# Refining a nanobody against a bacterial addiction module antidote protein

The starting design was a nanobody (VHH) modelled against the helices of a bacterial addiction module antidote protein.

Target sequence: MNSGTSRPHDEAVVEMLKADPEFANEYLAVALEQADQPGGQQALLAALRHIAEAQGMSAVAERAGMPRESLYRALSPRGNPTLKTWLAVLNATGLHLSVVRPH

Starting nanobody: QVQLVESGGGLVQPGGSLRLSCVDSRSIIGEYINNWYRQAPGKERELVAALLSGGASGYADSVKGRFTISRDNAKNTVYLQMRDLKPEDTAVYYCNLQALFEETEFPWGQGTQVTVSS

Residues are numbered sequentially along each chain, not by an antibody scheme. All structures and binding effects came from computational prediction, not from measurement.

The nanobody's Y37 and Q98 hydrogen-bonded to target H9, while its L47 and A50 covered target M16. In the CDR2 loop, L52 lay against target F23, E26 and Y27, and positions 54 to 56 made backbone hydrogen bonds to that E26. In CDR3, L100 met target Y27, V30 and A31.

## Step 1: N35V + S53A + F101M + P107G

Binder F101 rested against target Q34, G40 and A43, whereas N35 and S53 made marginal contacts and P107 no lasting ones. The mutations were predicted to weaken binding. No reliable pose emerged, so the cause could not be traced.

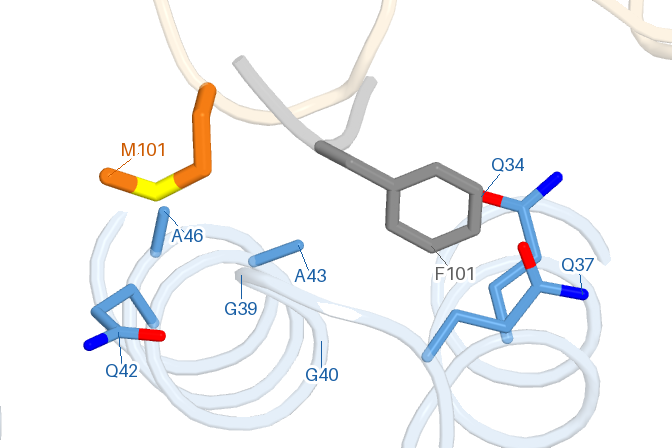
F101M near target Q34, G40 and A43, with the old side chain gray, the new one orange and target residues blue. Here and below, any dashes link polar atoms that lie close in one sampled model; the text counts only contacts that most of the models share.

## Step 2: A56G + E105D

Binder A56 touched target F23 and E26, and E105 grazed target S3 and G4. Predicted affinity was about the same. The pose shifted and G56 kept only its backbone bond to target E26, suggesting that the methyl group was dispensable.

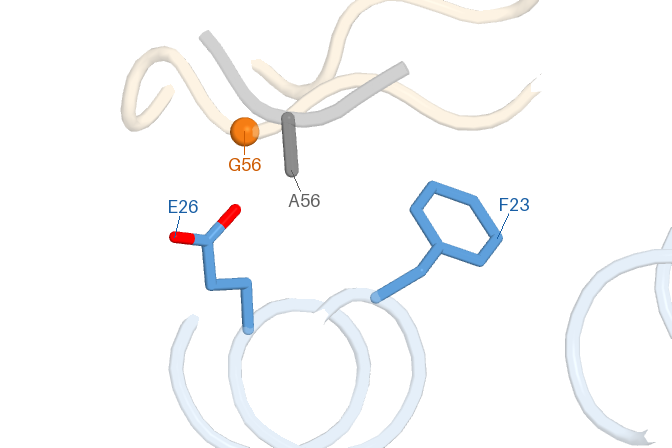
A56G beside target F23 and E26.

## Step 3: A50L + A56S + Y59F + E103S

Binder A50 and, faintly, Y59 met target M16; A56 met target F23 and E26; E103 had no steady partner. The set was predicted to be harmless, without any gain. In a shifted pose, L50 reached target F23 and S56 added a hydrogen bond to target E26, but F101 left target Q34, perhaps offsetting them.

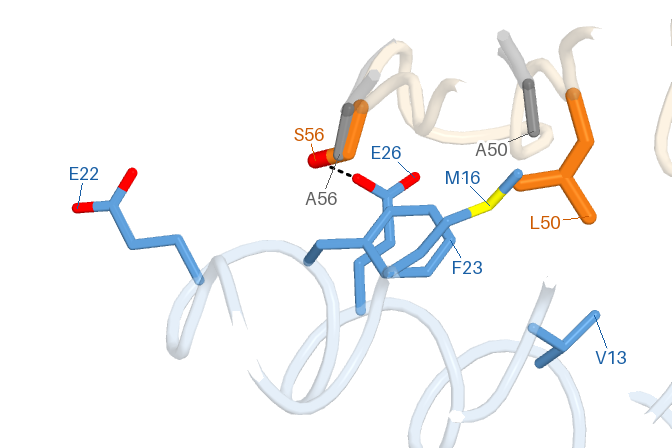
A56S and A50L near target M16, F23 and E26.

## Step 4: G55Y + T104V

The backbone of binder G55 bonded to target E26, while T104 lacked a stable contact. This variant ranked lower than the running best and could not be placed reliably. The loop may need glycine's flexibility at 55, although that mutation was not tested alone.

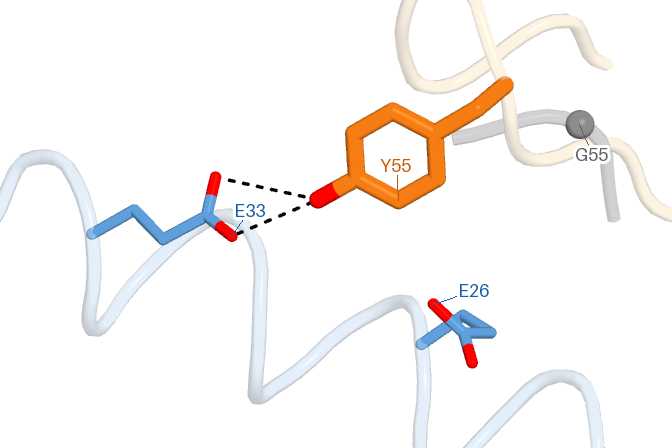
G55Y near target E26 and E33.

## Step 5: G54Y + A56N

Binder G54 and A56 both held target E26 through their backbones, and A56 also touched target F23. By the model, the variant was far less likely to bind. It gave no dependable pose; two larger side chains may have crowded the turn.

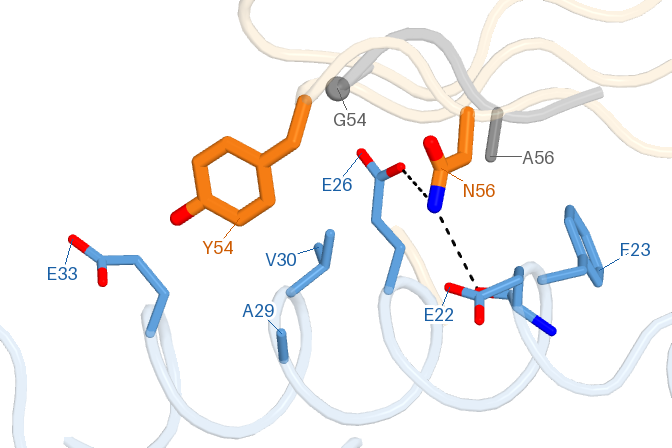
G54Y and A56N near target F23, E26 and V30.

## Step 6: A56G + Q98S + F101T + E103D

Binder A56 adjoined target F23 and E26, Q98 bonded to target H9, F101 covered target Q34, G40 and A43, and E103 was unengaged. The combination was predicted to strengthen binding greatly and became the running best.

S98 kept the bond to target H9, and T101 retained contact with target A43, which L100 now reached while leaving target V30. Binder E102 formed a salt bridge with target R49, though near the like-charged target D10, and G54 lost its backbone bond. Smaller side chains may have let CDR3 settle better, but no single mutation could be credited.

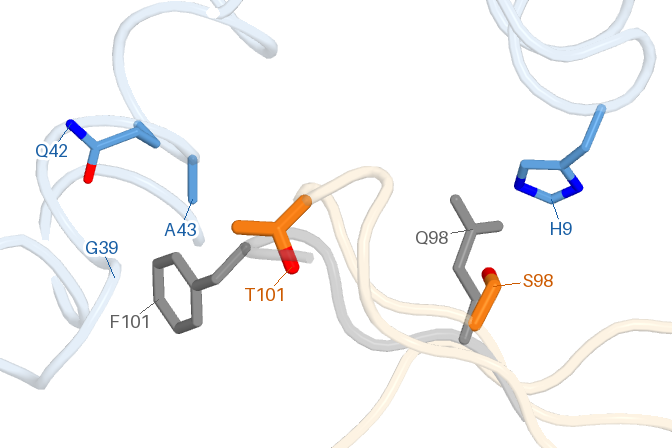
F101T and Q98S near target H9, Q42 and A43, with the old binder laid onto the new pose.

## Step 7: G58M + E102W

Binder G58 skimmed target M16 and F23, and E102 paired with target R49. Predicted affinity was much lower, with no trustworthy pose. Added bulk at either site, or loss of the salt bridge, could have been responsible.

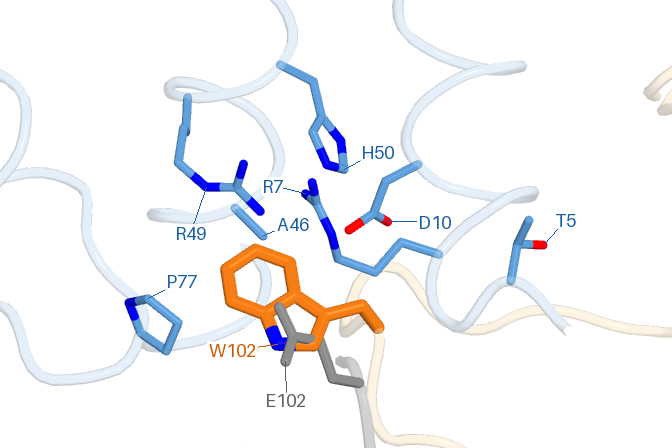
E102W near target R7, D10 and R49.

## Step 8: S57F + A99E + T101G + T104W

Binder T101 contacted target A43, S57 brushed target D20 and F23, A99 brushed target R7, and T104 had no regular partner. The mutations were predicted to be very harmful. The pose was too uncertain to show which of them mattered.

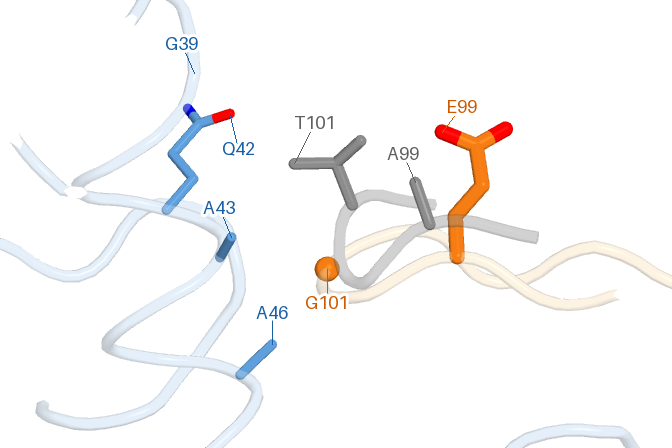
T101G and A99E, shown with target Q42, A43 and A46.

## Step 9: S53I + Y59M

Binder S53 lightly touched target V30 and Q34, as Y59 did target M16. The variant ranked lower. Both replacements kept those faint contacts, and E102 gained one with target R7, so the contacts did not explain the decline.

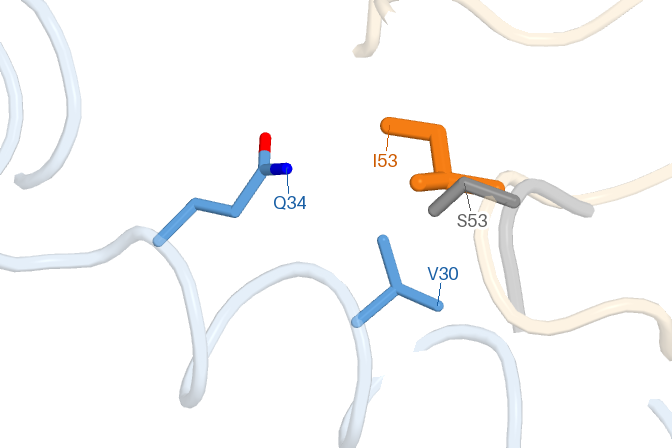
S53I beside target V30 and Q34.

## Step 10: S53Y + L100Y

Binder S53 bordered target V30 and Q34, while L100 sat among target Y27, A31, A43 and A47. Predicted affinity was essentially unchanged, and the running best stood.

Y53 leaned on target V30 and Q34, and Y100 added hydrogen bonds involving target R7 and the backbone of target Y27. However, T101 left target A43 and the E102 salt bridge disappeared. Both sites apparently had room for a ring, with gains and losses cancelling.

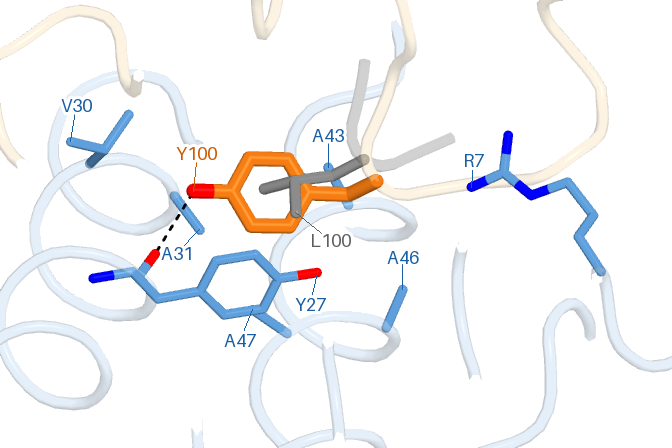
L100Y among target R7, Y27, A31, A43 and A47.

## Step 11: S53L + Y59E

Binder S53 lay at the edge of target V30 and Q34, and Y59 at the edge of target M16. The pair was predicted to weaken binding sharply. L53 engaged target V30, but G56 lost its bond to target E26. A carboxylate beside the nonpolar target M16 may have been costly. Both this step and step 9 removed the ring at 59, whereas the tolerated Y59F kept it.

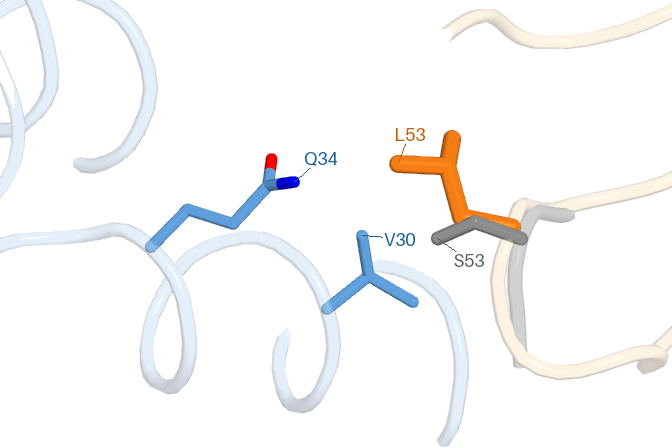
S53L beside target V30 and Q34.

## Step 12: G54N + A99T

Binder G54 only just reached target V30, and A99 target R7. These mutations were predicted to be helpful and were carried forward.

N54 hydrogen-bonded to the backbone of target E26 and rested on target V30, while T99 made a backbone bond to target R7. These anchors apparently outweighed the loss of the G56 backbone bond and the E102 salt bridge.

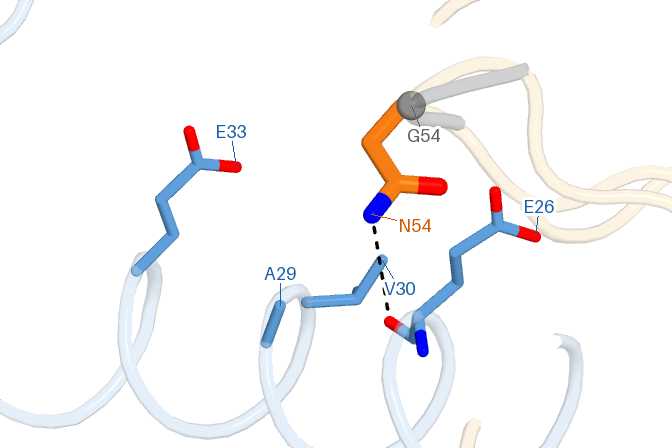
G54N near target E26, A29 and V30.

## Step 13: A50L + L52F + G56Q + Y59L

Binder L52 nestled among target F23, E26, Y27 and V30; A50, G56 and Y59 made glancing contacts around target M16, F23 and E26. The variant ranked far below the running best.

L50 gained contact with target M16 and F23, but N54 switched from the target E26 backbone to target E33, and N35 replaced Y37 in bonding to target H9. The extra bulk probably disturbed a close fit.

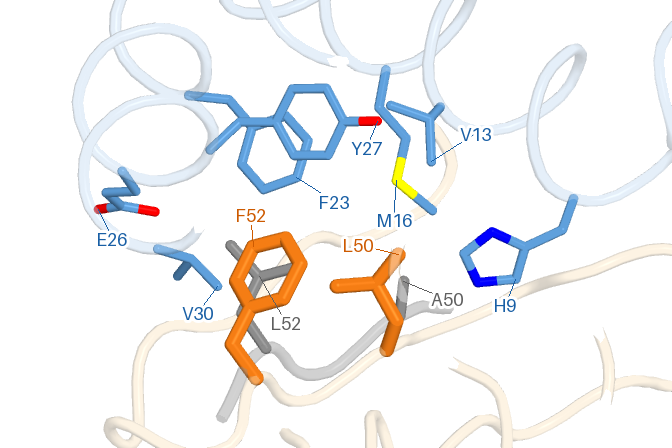
L52F and A50L among target M16, F23, Y27 and V30.

## Step 14: L100M + E102G

Binder L100 touched target Y27, A31 and A43, while E102, now without its salt bridge, remained near target D10. Predicted affinity was higher, making this the running best.

M100 covered target Y27, V30 and A31, G102 grazed target T5, and N54 gained a further bond to target E26. Relief of charge repulsion, a better fit of the flexible methionine, or both could explain the gain.

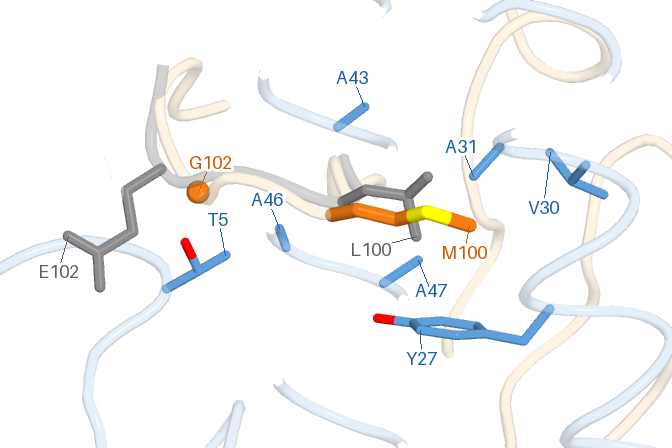
L100M and E102G near target T5, Y27, V30 and A31.

## Step 15: N54H + S57Y

Binder N54 bonded to the backbone and side chain of target E26, and S57 skirted target D20 and F23. By the model, binding became much less likely. H54 stayed on target V30 but bonded to target E33 instead, while Y57 remained peripheral. Losing the hold on target E26 was the likeliest cause.

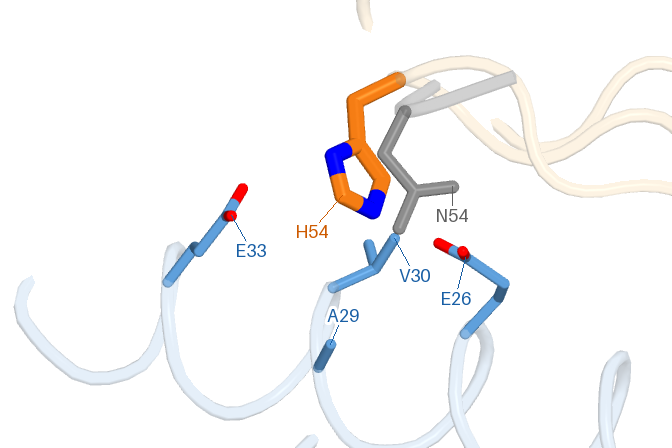
N54H near target E26, V30 and E33.

## Step 16: L52M + S53P + S57R + G58A

Binder L52 contacted target F23, E26, Y27 and V30, whereas S53, S57 and G58 hardly engaged the target. The set was predicted to be strongly harmful. P53 met target V30 and A58 met target M16 and F23, but M52 lost target E26 and L47 lost target H9. Introducing proline or removing glycine may have strained CDR2.

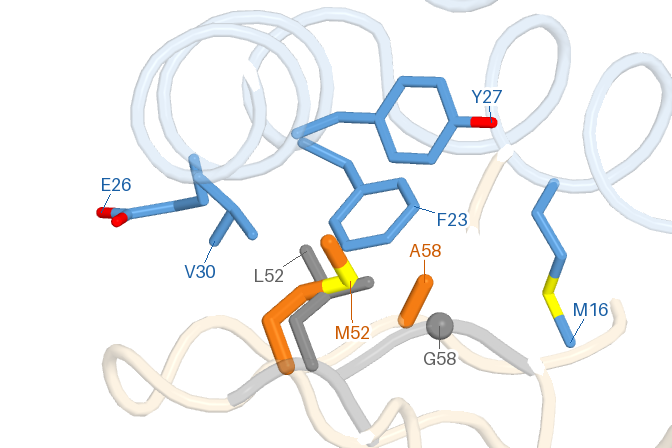
L52M and G58A near target M16, F23, E26 and Y27.

## Step 17: N54G + S57L + G102L + F106Y

Binder N54 gripped target E26 and touched target V30; S57 and G102 made slight contacts, and F106 no persistent ones. Predicted affinity was far lower. The pose moved, G54 made no hydrogen bonds to the target, and L102 found no partner. As in step 15, the loss of asparagine was a plausible cause.

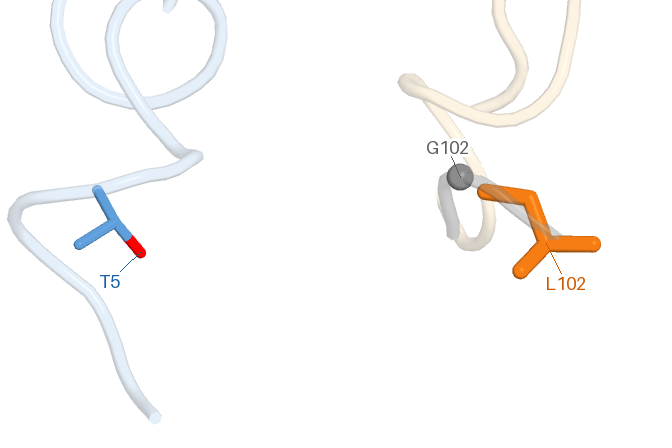
G102L beside target T5.

## Step 18: G56A + S57G

Binder G56 grazed target F23 and E26, and S57 grazed target D20 and F23. The variant ranked about level with the running best and was not kept. A56 touched target E26 more fully while N54 lost its bond to that residue's backbone, possibly an even trade.

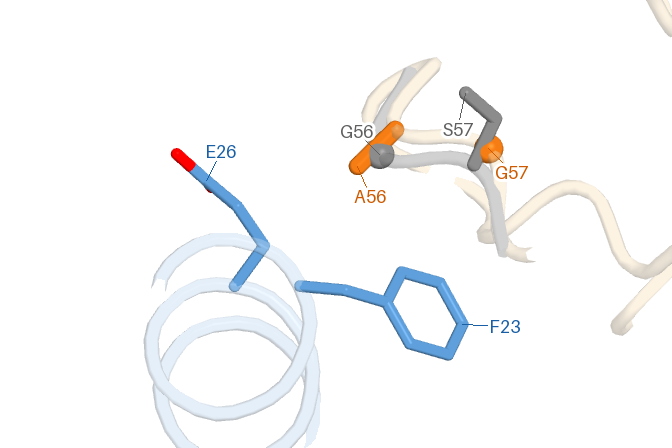
G56A and S57G beside target F23 and E26.

## Step 19: L52I + G58M

Binder L52 sat against target F23, E26, Y27 and V30, with G58 close to target M16 and F23. The pair was predicted to weaken binding severely, and no credible pose resulted. G58M had also featured in step 7, hinting at limited space there, though isoleucine's different branching could have contributed.

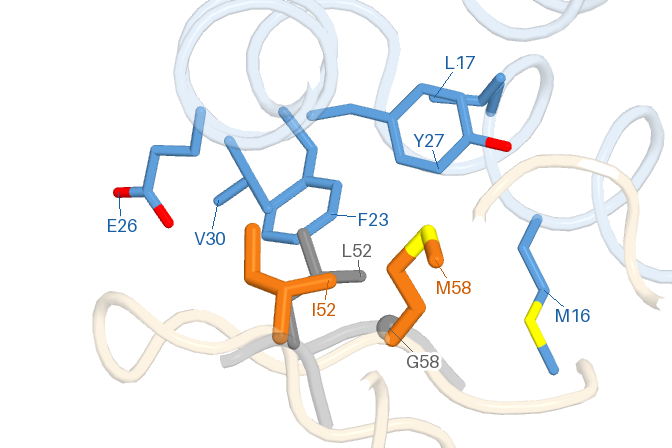
L52I and G58M near target M16, F23, Y27 and V30.

## The resulting design

The best design came from step 14 and ranked far higher than the start, with a confidently predicted interface. It carried G54N + A56G + Q98S + A99T + L100M + F101T + E102G + E103D.

Final nanobody: QVQLVESGGGLVQPGGSLRLSCVDSRSIIGEYINNWYRQAPGKERELVAALLSNGGSGYADSVKGRFTISRDNAKNTVYLQMRDLKPEDTAVYYCNLSTMTGDTEFPWGQGTQVTVSS

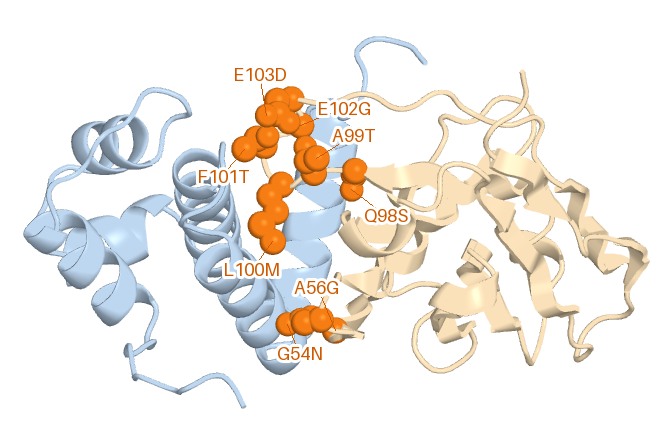
The final complex, with the target pale blue, the binder pale orange and side chains differing from the start as orange spheres.

## What this target wants from a binder

The predictions favored medium-sized nonpolar side chains against the target's helices: binder L47 on target H9, A12 and M16, L52 on target F23, Y27 and V30, and M100 on target Y27, V30 and A31. Polar anchors completed the interface, with binder Y37 bonding to target H9 and N54 to target E26. In CDR3, the favored combinations placed small residues at 98, 101 and 102, with T101 against target Q42 and A43 and no unpaired acid near target D10.

The predictions disfavored variants that replaced binder L52 or N54, enlarged G55 or G58, removed the aromatic ring at 59, or put a bulky nonpolar residue at 102. Each of these changes came alongside others, so its individual cost remained an inference.